User: The target is a DUF1311 domain-containing protein from Acinetobacter.

Target sequence: MEFEKILISKFGLGLLMIVMSNLSYAELVQKLSQTQYDQRLQQYTVQINETKKVLDDPSAKSDAATQKHAFCTRLKVYQQIADMSQANIKLGGANIMLMAANSFLERQKQSFTDSGMTEQVFCAASKVEH

Starting antibody Fv, numbered sequentially along each chain: VH: QVQLVQSGAEVKKPGSSVKVSCKASGGNFLYYFISWVRQAPGQGLEYLGEVFPLIDETNYNKKFKGRVTITADKSTSTAYMELSSLRSEDTAVYYCARLTKGDDDSDDSEDYWGQGTMVTVSS VL: DVVMTQSPLSLPVTLGQPASISCRSSQSVLDSNGINNLNWFQQRPGQSPRRLIYKASNRDSGVPDRFSGSGSGTDFTLKISRVEAEDVGVYYCMQMNYLGSTFGQGTKLEIK

A model of the two together, with the target as the first chain:
Amino acid sequence: MEFEKILISKFGLGLLMIVMSNLSYAELVQKLSQTQYDQRLQQYTVQINETKKVLDDPSAKSDAATQKHAFCTRLKVYQQIADMSQANIKLGGANIMLMAANSFLERQKQSFTDSGMTEQVFCAASKVEH
Amino acid sequence: QVQLVQSGAEVKKPGSSVKVSCKASGGNFLYYFISWVRQAPGQGLEYLGEVFPLIDETNYNKKFKGRVTITADKSTSTAYMELSSLRSEDTAVYYCARLTKGDDDSDDSEDYWGQGTMVTVSS
Amino acid sequence: DVVMTQSPLSLPVTLGQPASISCRSSQSVLDSNGINNLNWFQQRPGQSPRRLIYKASNRDSGVPDRFSGSGSGTDFTLKISRVEAEDVGVYYCMQMNYLGSTFGQGTKLEIK
């Protein structure tokens, strides 16, 4: 009885965490209206532009950890644009946004391959994930 | 409809830079790649690079090794291509184009090209 | 880098006859979503280029149905079922890779 409660509780907690993760993923890949898609795209664009203040400004005085965090955030946001656009490929602008996001993501994948590094290894230390 | 109008012809000396403009009208400037393509006299088409104005995402042909810079000005709906350290082999007609297609049911089902800008590099 | 190779480079054709242009890429142009990002362009004498075909086989708006594209991966073909006088010009294939885009050398189509 008590042992079975403990096992059920552990499996229940694991299922809850999986469900919470799946709900977050489902929100990213759900079907949207054109207006909802455009609004999310605008939000993602703001996030990308914030990373430029750290990464693309030669006068920026950010330490290496801050720069790594900004770069890994940029990777994550481009992946979110790609996932959202793929899930909503019939909406106006989605095909072009998928191509734009994949353009960045494939260049970074090639850069990681050329350096012998992976995104998973590079970004795990920053605690910014896929 | 969509129209791409380029700046006028340029005559340049080797070692200088050229900046060609491409003003877009009648379309969704922010949501399409503007590509740059050149054609030397009697030669084929050569891709230089592109910009996606909404997020300033760029791609470049590695052949140019950082000599090309492509930018977009959202407030004027104008893309720019700058080629530095000019050589005689850079003599060409330079085109801007909108090559990426939207959905079949949209106004964006066609490509659009500028009229071309002749750049002559001579000593 | 992806190299695009066209064949033939010169294509004299009798008016009303079919024409076929081959394009081969040094690497597959099939992306991770199963899309062949391969375009065909026409450049008539003295004009800017015009896209005919996108994603290997889709005709652009206003392109006559005598133009068709086919192929996948590394091998692509543009066909003109019946060549007309207005088809004179140079034809280019172009791959649109997420790592960059590349044109073929061009195929000059002429009426015999």
């Amino acid at each position: 009885m008590e042992f079975e409660k403990i096992l059920i509780s552990k499996f229940g907690l694991g299922l809850l965490m999986i469900v919470m993760s799946n709900l977050s993923y489902a929100e990213l890949v759900q079907k949207l209206s054109q207006t909802q898609y455009d609004q999310r795209l605008q939000q993602y664009t703001v996030q990308i532009n914030e990373t430029k203040k750290v990464l693309d400004d030669p006068s920026a005085k950010s330490d290496a950890a801050t720069q790594k965090h900004a770069f890994c955030t940029r990777l994550k946001v481009y992946q979110q644009i790609a996932d959202m656009s793929q899930a909503n490929i019939k909406l106006g602008g989605a095909n072009i946004m998928l191509m734009a996001a994949n353009s960045f993501l494939e260049r970074q994948k090639q850069s990681f391959t050329d350096s012998g590094m992976t995104e998973q290894v590079f970004c795990a230390a920053s605690k910014v994930e896929h | 409809q969509v129209q791409l109008v380029q700046s006028g012809a340029e005559v340049k000396k080797p070692g200088s830079s050229v900046k060609v403009s491409c003003k877009a009208s009648g379309g969704n400037f922010l949501y399409y790649f503007i590509s740059w393509v050149r054609q030397a006299p009697g030669q084929g088409l050569e891709y230089l690079g592109e910009v996606f104005p909404l997020i300033d995402e760029t791609n470049y042909n590695k052949k140019f090794k950082g000599r090309v810079t492509i930018t977009a000005d959202k407030s004027t709906s104008t893309a720019y291509m700058e080629l530095s350290s000019l050589r005689s082999e850079d003599t060409a007609v330079y085109y801007c184009a909108r090559l990426t297609k939207g959905d079949d049911d949209s106004d964006d089902s066609e490509d659009y090209w500028g009229q071309g800008t002749m750049v002559t590099v001579s000593s | 880098d992806v190299v695009m190779t066209q064949s033939p480079l010169s294509l004299p054709v009798t008016l009303g006859q079919p024409a076929s242009i081959s394009c081969r890429s040094s690497q597959s142009v099939l992306d991770s979503n199963g899309i062949n990002n391969l375009n065909w362009f026409q450049q008539r004498p003295g004009q800017s280029p015009r896209r005919l075909i996108y994603k290997a086989s889709n005709r652009d708006s206003g392109v006559p149905d005598r133009f068709s594209g086919s192929g996948s991966g590394t091998d692509f073909t543009l066909k003109i079922s019946r060549v007309e006088a207005e088809d004179v010009g140079v034809y280019y294939c172009m791959q649109m890779n997420y790592l960059g885009s590349t044109f073929g050398q061009g195929t000059k189509l002429e009426i015999k």

Advisor: All structures and binding effects described here are computed predictions, not laboratory measurements.

User: Can VH E57M + VL Y98D + VL L99Y be regarded as beneficial for binding?

Advisor: No, it is predicted to be detrimental, so the starting design remains the template. In CDR-H2, E57 forms a salt bridge with target R107, while Y98 and L99 in CDR-L3 lie along the same helix. The variant cannot be placed reliably, but losing that bridge and bringing an acid near target E106 could both hurt.

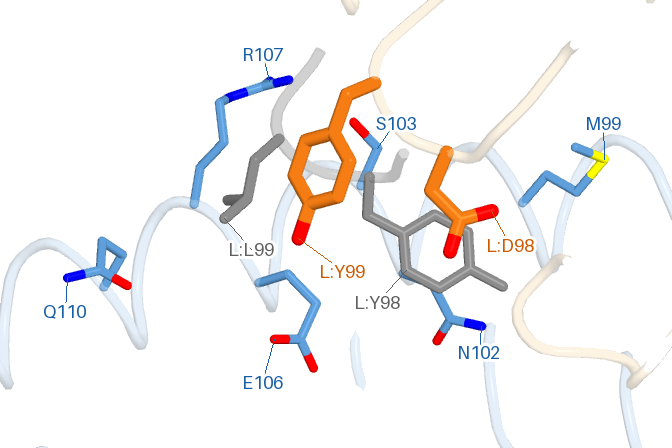
VL Y98D + VL L99Y near target N102, E106 and R107, with old side chains gray, new ones orange and target residues blue. The close-ups each come from a single predicted structure, whose polar contacts are dashed; the text follows the consensus of the predictions, so the two can differ.

User: Gain, loss or no change from VH I55F+E57D+T100A?

Advisor: A large predicted gain, and this becomes the template. In CDR-H2, I55 rests against target Y78, whereas the larger F55 also reaches T45, I48, I81 and M97. VH D57 keeps the bridge to target R107, and CDR-H3 position 100 has no stable contact either way. Filling a mostly hydrophobic patch plausibly helps, though no edit is isolated.

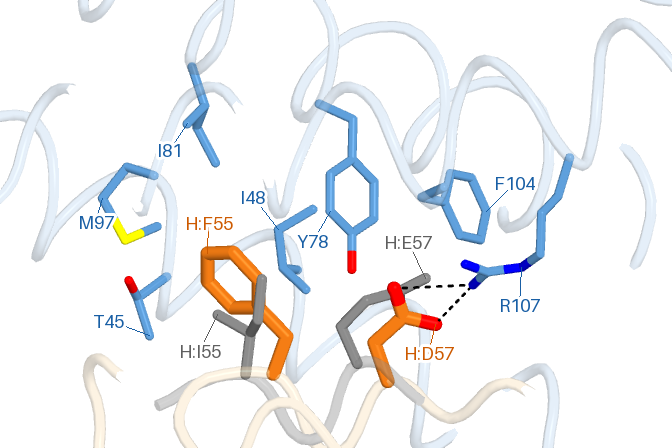
VH I55F+E57D with target I48, Y78, M97 and R107.

User: Suppose someone swaps in VH Y31V. Is that an upgrade?

Advisor: No, a predicted downgrade. This CDR-H1 residue only grazes the target, at L41 and I96 before and at I96 and M97 after. Packing against target I96 passes from VH F33 to VH Y32, suggesting an indirect effect on the loop.

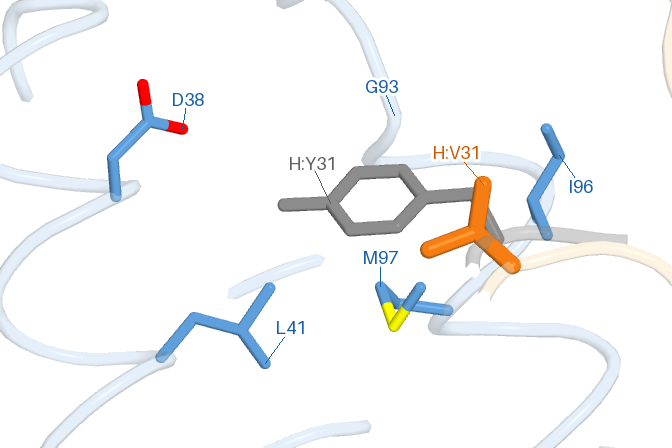
VH Y31V near target L41, I96 and M97.

User: Should VH F33H+K101N bind worse than the template?

Advisor: Yes, it is expected to. F33 in CDR-H1 covers target I96 and A100, while histidine just brushes S103. In CDR-H3, N101 keeps little of the lysine's contact with target M99. VH F52 also leaves target I96 and M97, so reduced hydrophobic packing is a likely cause.

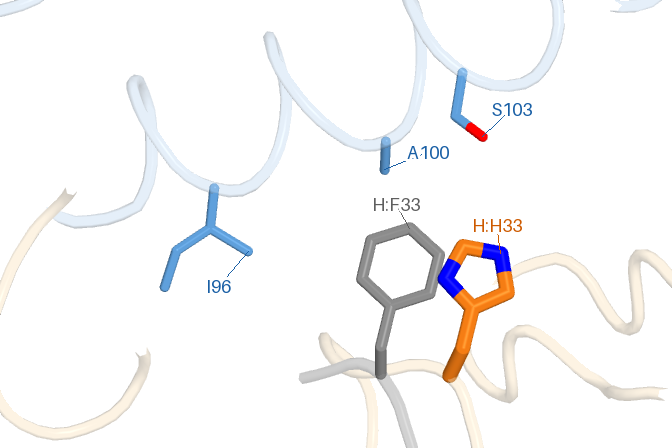
VH F33H with target I96, A100 and S103.

User: What does VL S101I do to affinity?

Advisor: It raises predicted affinity and joins the template. Neither side chain at this CDR-L3 position touches the target consistently, so the contacts do not explain the gain.

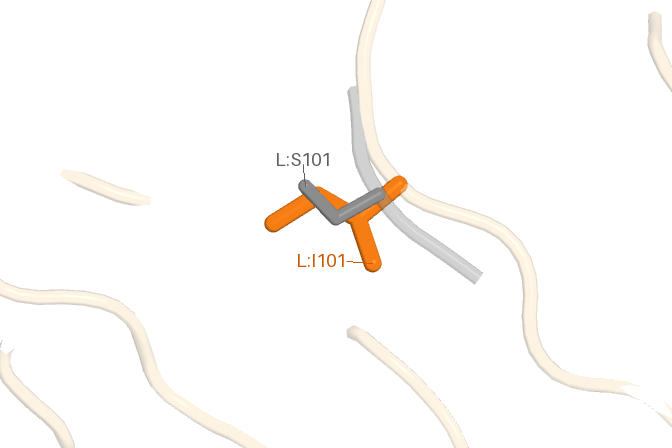
VL S101I, with no target residue near enough to draw.

User: Is VH F52Y+D57S beneficial for engaging the target?

Advisor: No, it is modelled as strongly detrimental. In CDR-H2, F52 sits on target I96, M97 and A100, and D57 meets target F104 and R107. The variant's pose is uncertain, but serine cannot keep the salt bridge, and a tyrosine hydroxyl may suit that nonpolar surface poorly.

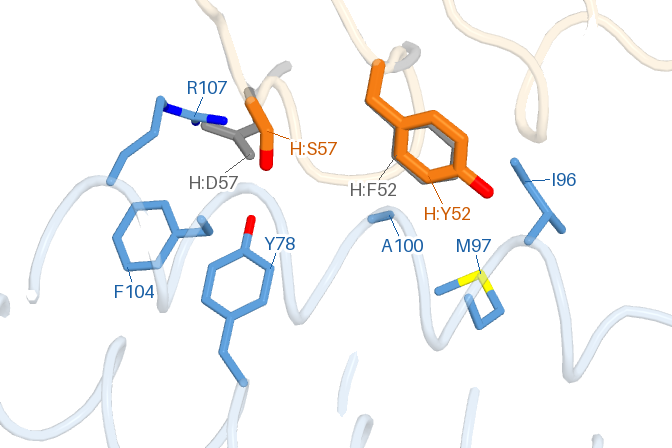
VH F52Y+D57S laid onto the earlier pose, near target I96, M97, A100 and R107.

User: Gain, loss or no change from VH D56Y?

Advisor: A predicted loss. Both side chains at this CDR-H2 position lie against target K52, but only aspartate complements its positive charge, which probably accounts for the difference.

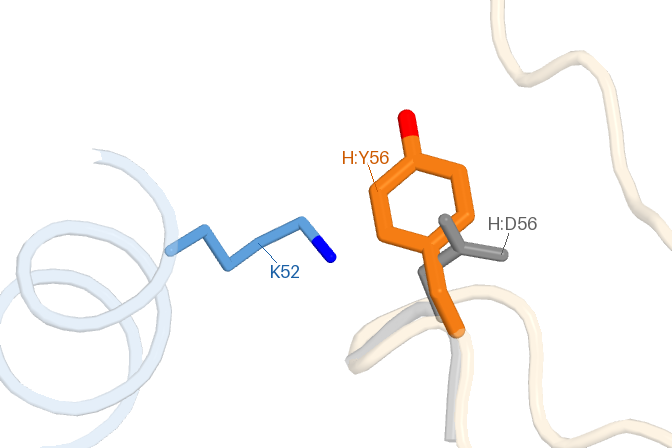
VH D56Y beside target K52.

User: Would swapping in VH F33H+F52L be an upgrade?

Advisor: No, a large computed downgrade, with no dependable pose. The two phenylalanines converge from CDR-H1 and CDR-H2 on target I96 and A100. Making one polar and the other smaller probably undermines that shared packing.

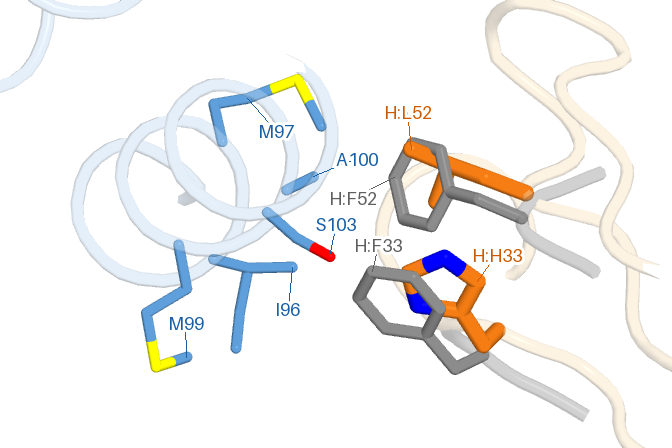
VH F33H+F52L with target I96, M97 and A100.

User: Should VH N59D + VH D103H + VL Y98S bind worse than the template?

Advisor: Yes, far worse by prediction. VL Y98 spans target M99, N102, S103 and E106, while serine reaches only E106. In CDR-H3, H103 loses a backbone hydrogen bond to target N95, although CDR-H2 position 59 stays against target R107. The edits' separate costs are unknown.

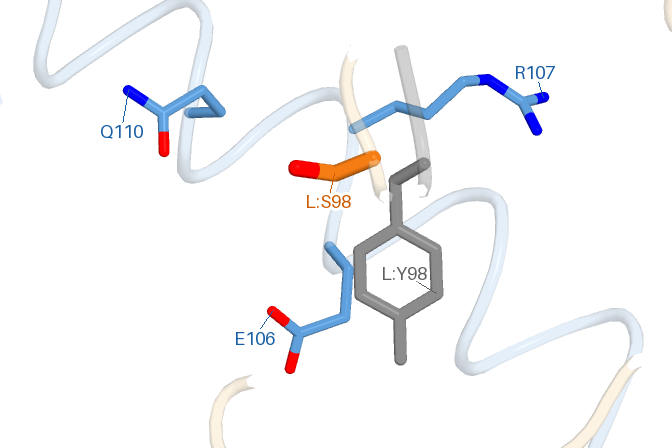
VL Y98S near target E106, R107 and Q110, with the old binder laid onto the new pose.

User: What does VH D57W+N59D do to affinity?

Advisor: It sharply reduces predicted affinity. Both CDR-H2 positions contact target R107 in the template, and the variant has no trustworthy placement. Tryptophan removes the salt bridge, and a new acid two residues along apparently cannot compensate.

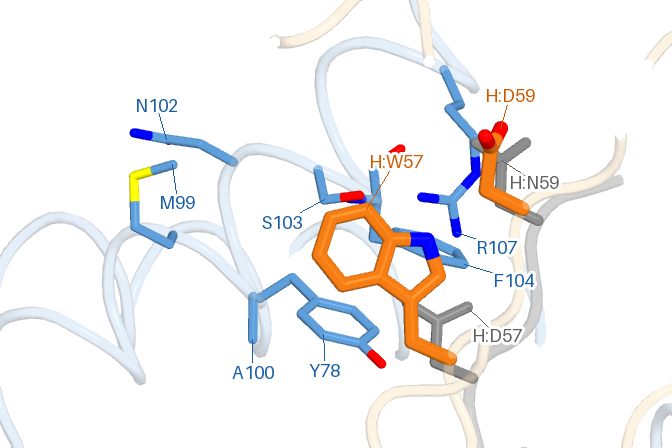
VH D57W+N59D laid onto the earlier pose, near target S103, F104 and R107.

User: Can VH Y32Q+D103N be considered beneficial?

Advisor: Yes, it is predicted to help, and it becomes the template. CDR-H1 position 32 has no lasting target contact before or after, and CDR-H3 position 103 keeps its backbone hydrogen bond to target N95. Removing a charge from this acidic loop might help, but the contacts offer no explanation.

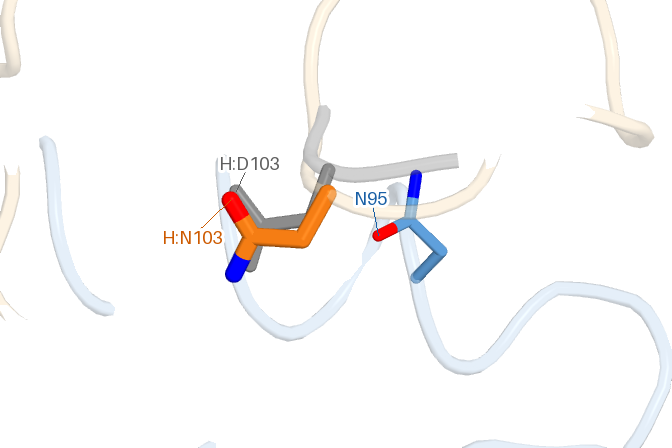
VH D103N beside target N95.

User: Gain, loss or no change from VH F55H?

Advisor: Essentially no predicted change, so the template keeps F55. Histidine preserves the CDR-H2 contacts with target T45, I48, K52 and Y78, gives up M97, and hydrogen bonds to T45 and Y78. The polar bonds may offset the lost packing.

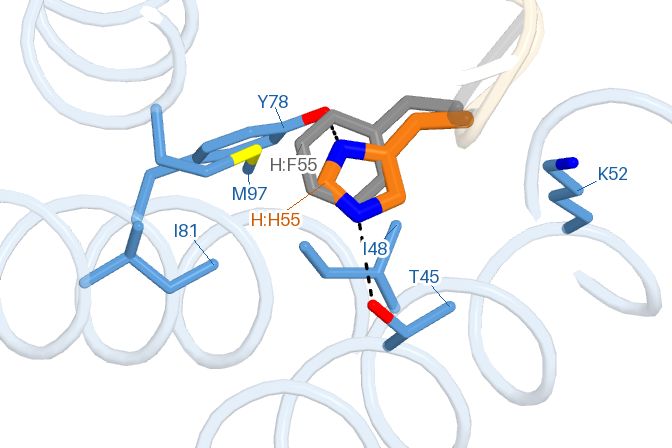
VH F55H among target T45, I48, K52, Y78 and M97.

User: Suppose VH D56K + VH N59Q + VL L99Q goes in. Is that an upgrade?

Advisor: No, a modelled downgrade. In CDR-H2, K56 replaces a salt bridge to target K52 with a like charge, while Q59 still rests on target R107. In CDR-L3, Q99 only skims target E106 and R107, where leucine packs. VH K101 also loses target N95 and M99, so several changes could contribute.

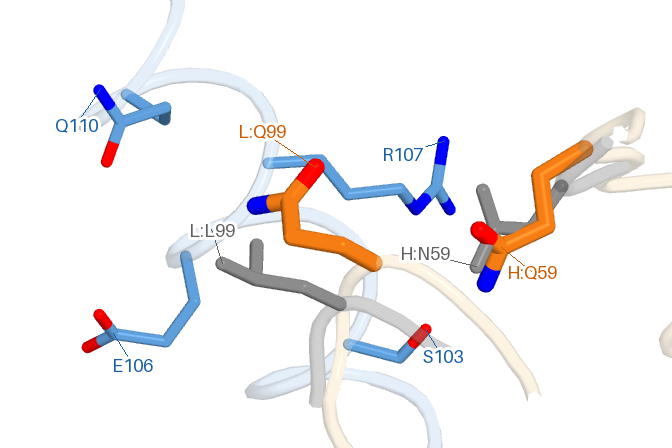
VH N59Q + VL L99Q near target E106, R107 and Q110.

User: Should VH N103D + VL Y98P bind worse than the template?

Advisor: No, predicted binding is about the same, and the template stays. Proline in CDR-L3 gives up target M99 and N102 but keeps E106 and makes a backbone hydrogen bond to S103. CDR-H3 loses most of its contact with target N95. The contacts do not explain why this costs so little.

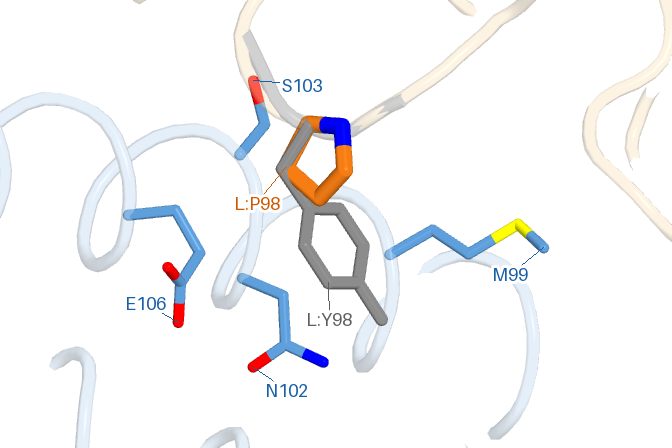
VL Y98P with target M99, N102, S103 and E106.

User: What does VH L30D + VH D57E + VL Y98F do to affinity?

Advisor: It greatly reduces computed affinity. VL F98 keeps the ring's packing, trading a hydrogen bond to target N102 for a backbone one to S103. VH E57 retains the bridge to target R107 and adds Y78 and F104, while CDR-H1 position 30 still has no firm contact. Elsewhere, VH L54 leaves target T45 and CDR-H3 loses its hydrogen bonds to target N95, so the loops may sit less well.

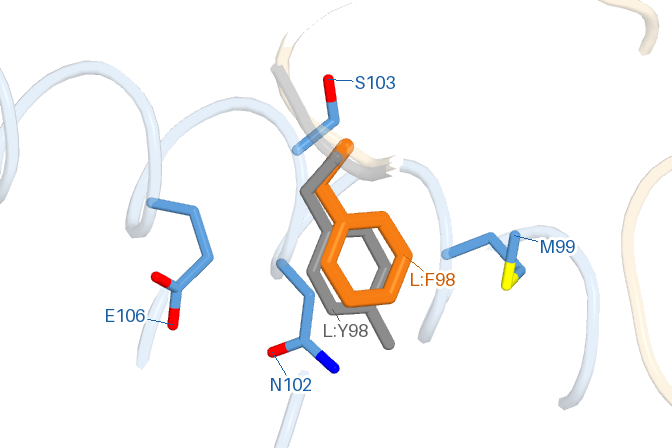
VL Y98F with target M99, N102, S103 and E106.

User: Can VH F33M+F55W+D57Y be regarded as beneficial?

Advisor: No, it is predicted to be detrimental. In CDR-H2, W55 reaches further, to target I81, A100 and A101, and Y57 hydrogen bonds to target S103, F104 and R107. However, the R107 salt bridge disappears, and M33 in CDR-H1 retains only target A100, giving up I96, M99 and S103. The added contacts seem not to repay those losses.

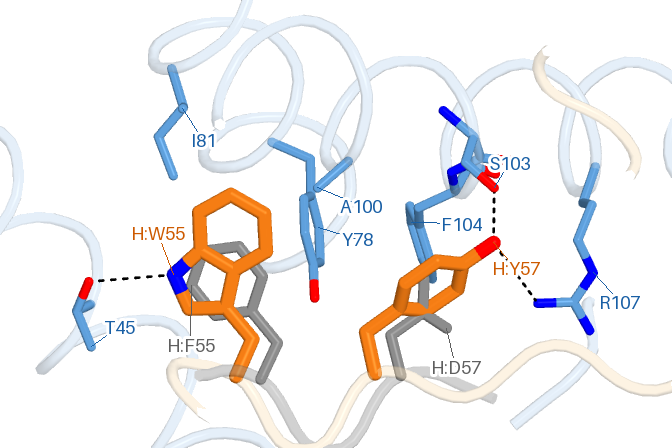
VH F55W+D57Y with target T45, Y78, S103, F104 and R107.

User: Which design is best overall?

Advisor: The template carrying VH Y32Q+I55F+E57D+T100A+D103N and VL S101I, which is predicted to bind far better than the start and has a confidently modelled interface.

Its sequence: VH: QVQLVQSGAEVKKPGSSVKVSCKASGGNFLYQFISWVRQAPGQGLEYLGEVFPLFDDTNYNKKFKGRVTITADKSTSTAYMELSSLRSEDTAVYYCARLAKGNDDSDDSEDYWGQGTMVTVSS VL: DVVMTQSPLSLPVTLGQPASISCRSSQSVLDSNGINNLNWFQQRPGQSPRRLIYKASNRDSGVPDRFSGSGSGTDFTLKISRVEAEDVGVYYCMQMNYLGITFGQGTKLEIK

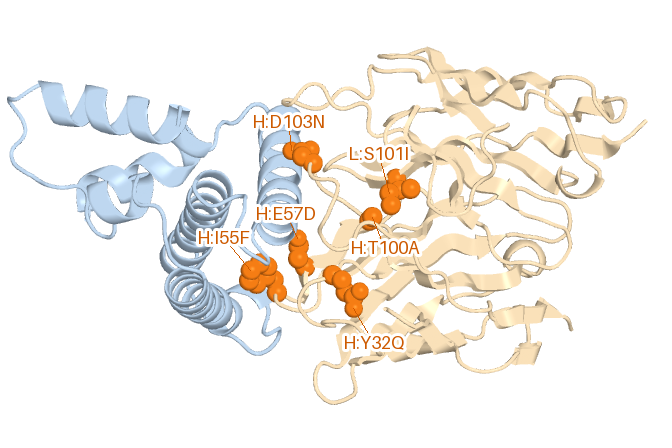
The whole final complex, with the target pale blue, the binder pale orange and side chains that differ from the start as orange spheres.

User: What does this target want from a binder?

Advisor: The predictions favor rings against its helices, flanked by acids. Phenylalanines at VH 33 and 52 cover the nonpolar surface around target I96 and A100. At VH 55, phenylalanine and histidine fit about equally against target T45, I48 and Y78. Aspartates at VH 56 and 57 pair with target K52 and R107.

Around these, the favored design has CDR-H3 backbone bonds to target N95, VH N59 against target R107, and VL Y98 and L99 by target E106, although proline at VL 98 is tolerated in one combination. The predictions also prefer VH Y31, VL I101 and the VH Q32 and N103 pair, for reasons the contacts leave unclear.

They argue against smaller or more polar residues at VH 33 and 52, and against replacing either aspartate, though among these positions only VH 56 is edited alone. Extra contacts are not enough by themselves to improve predicted binding.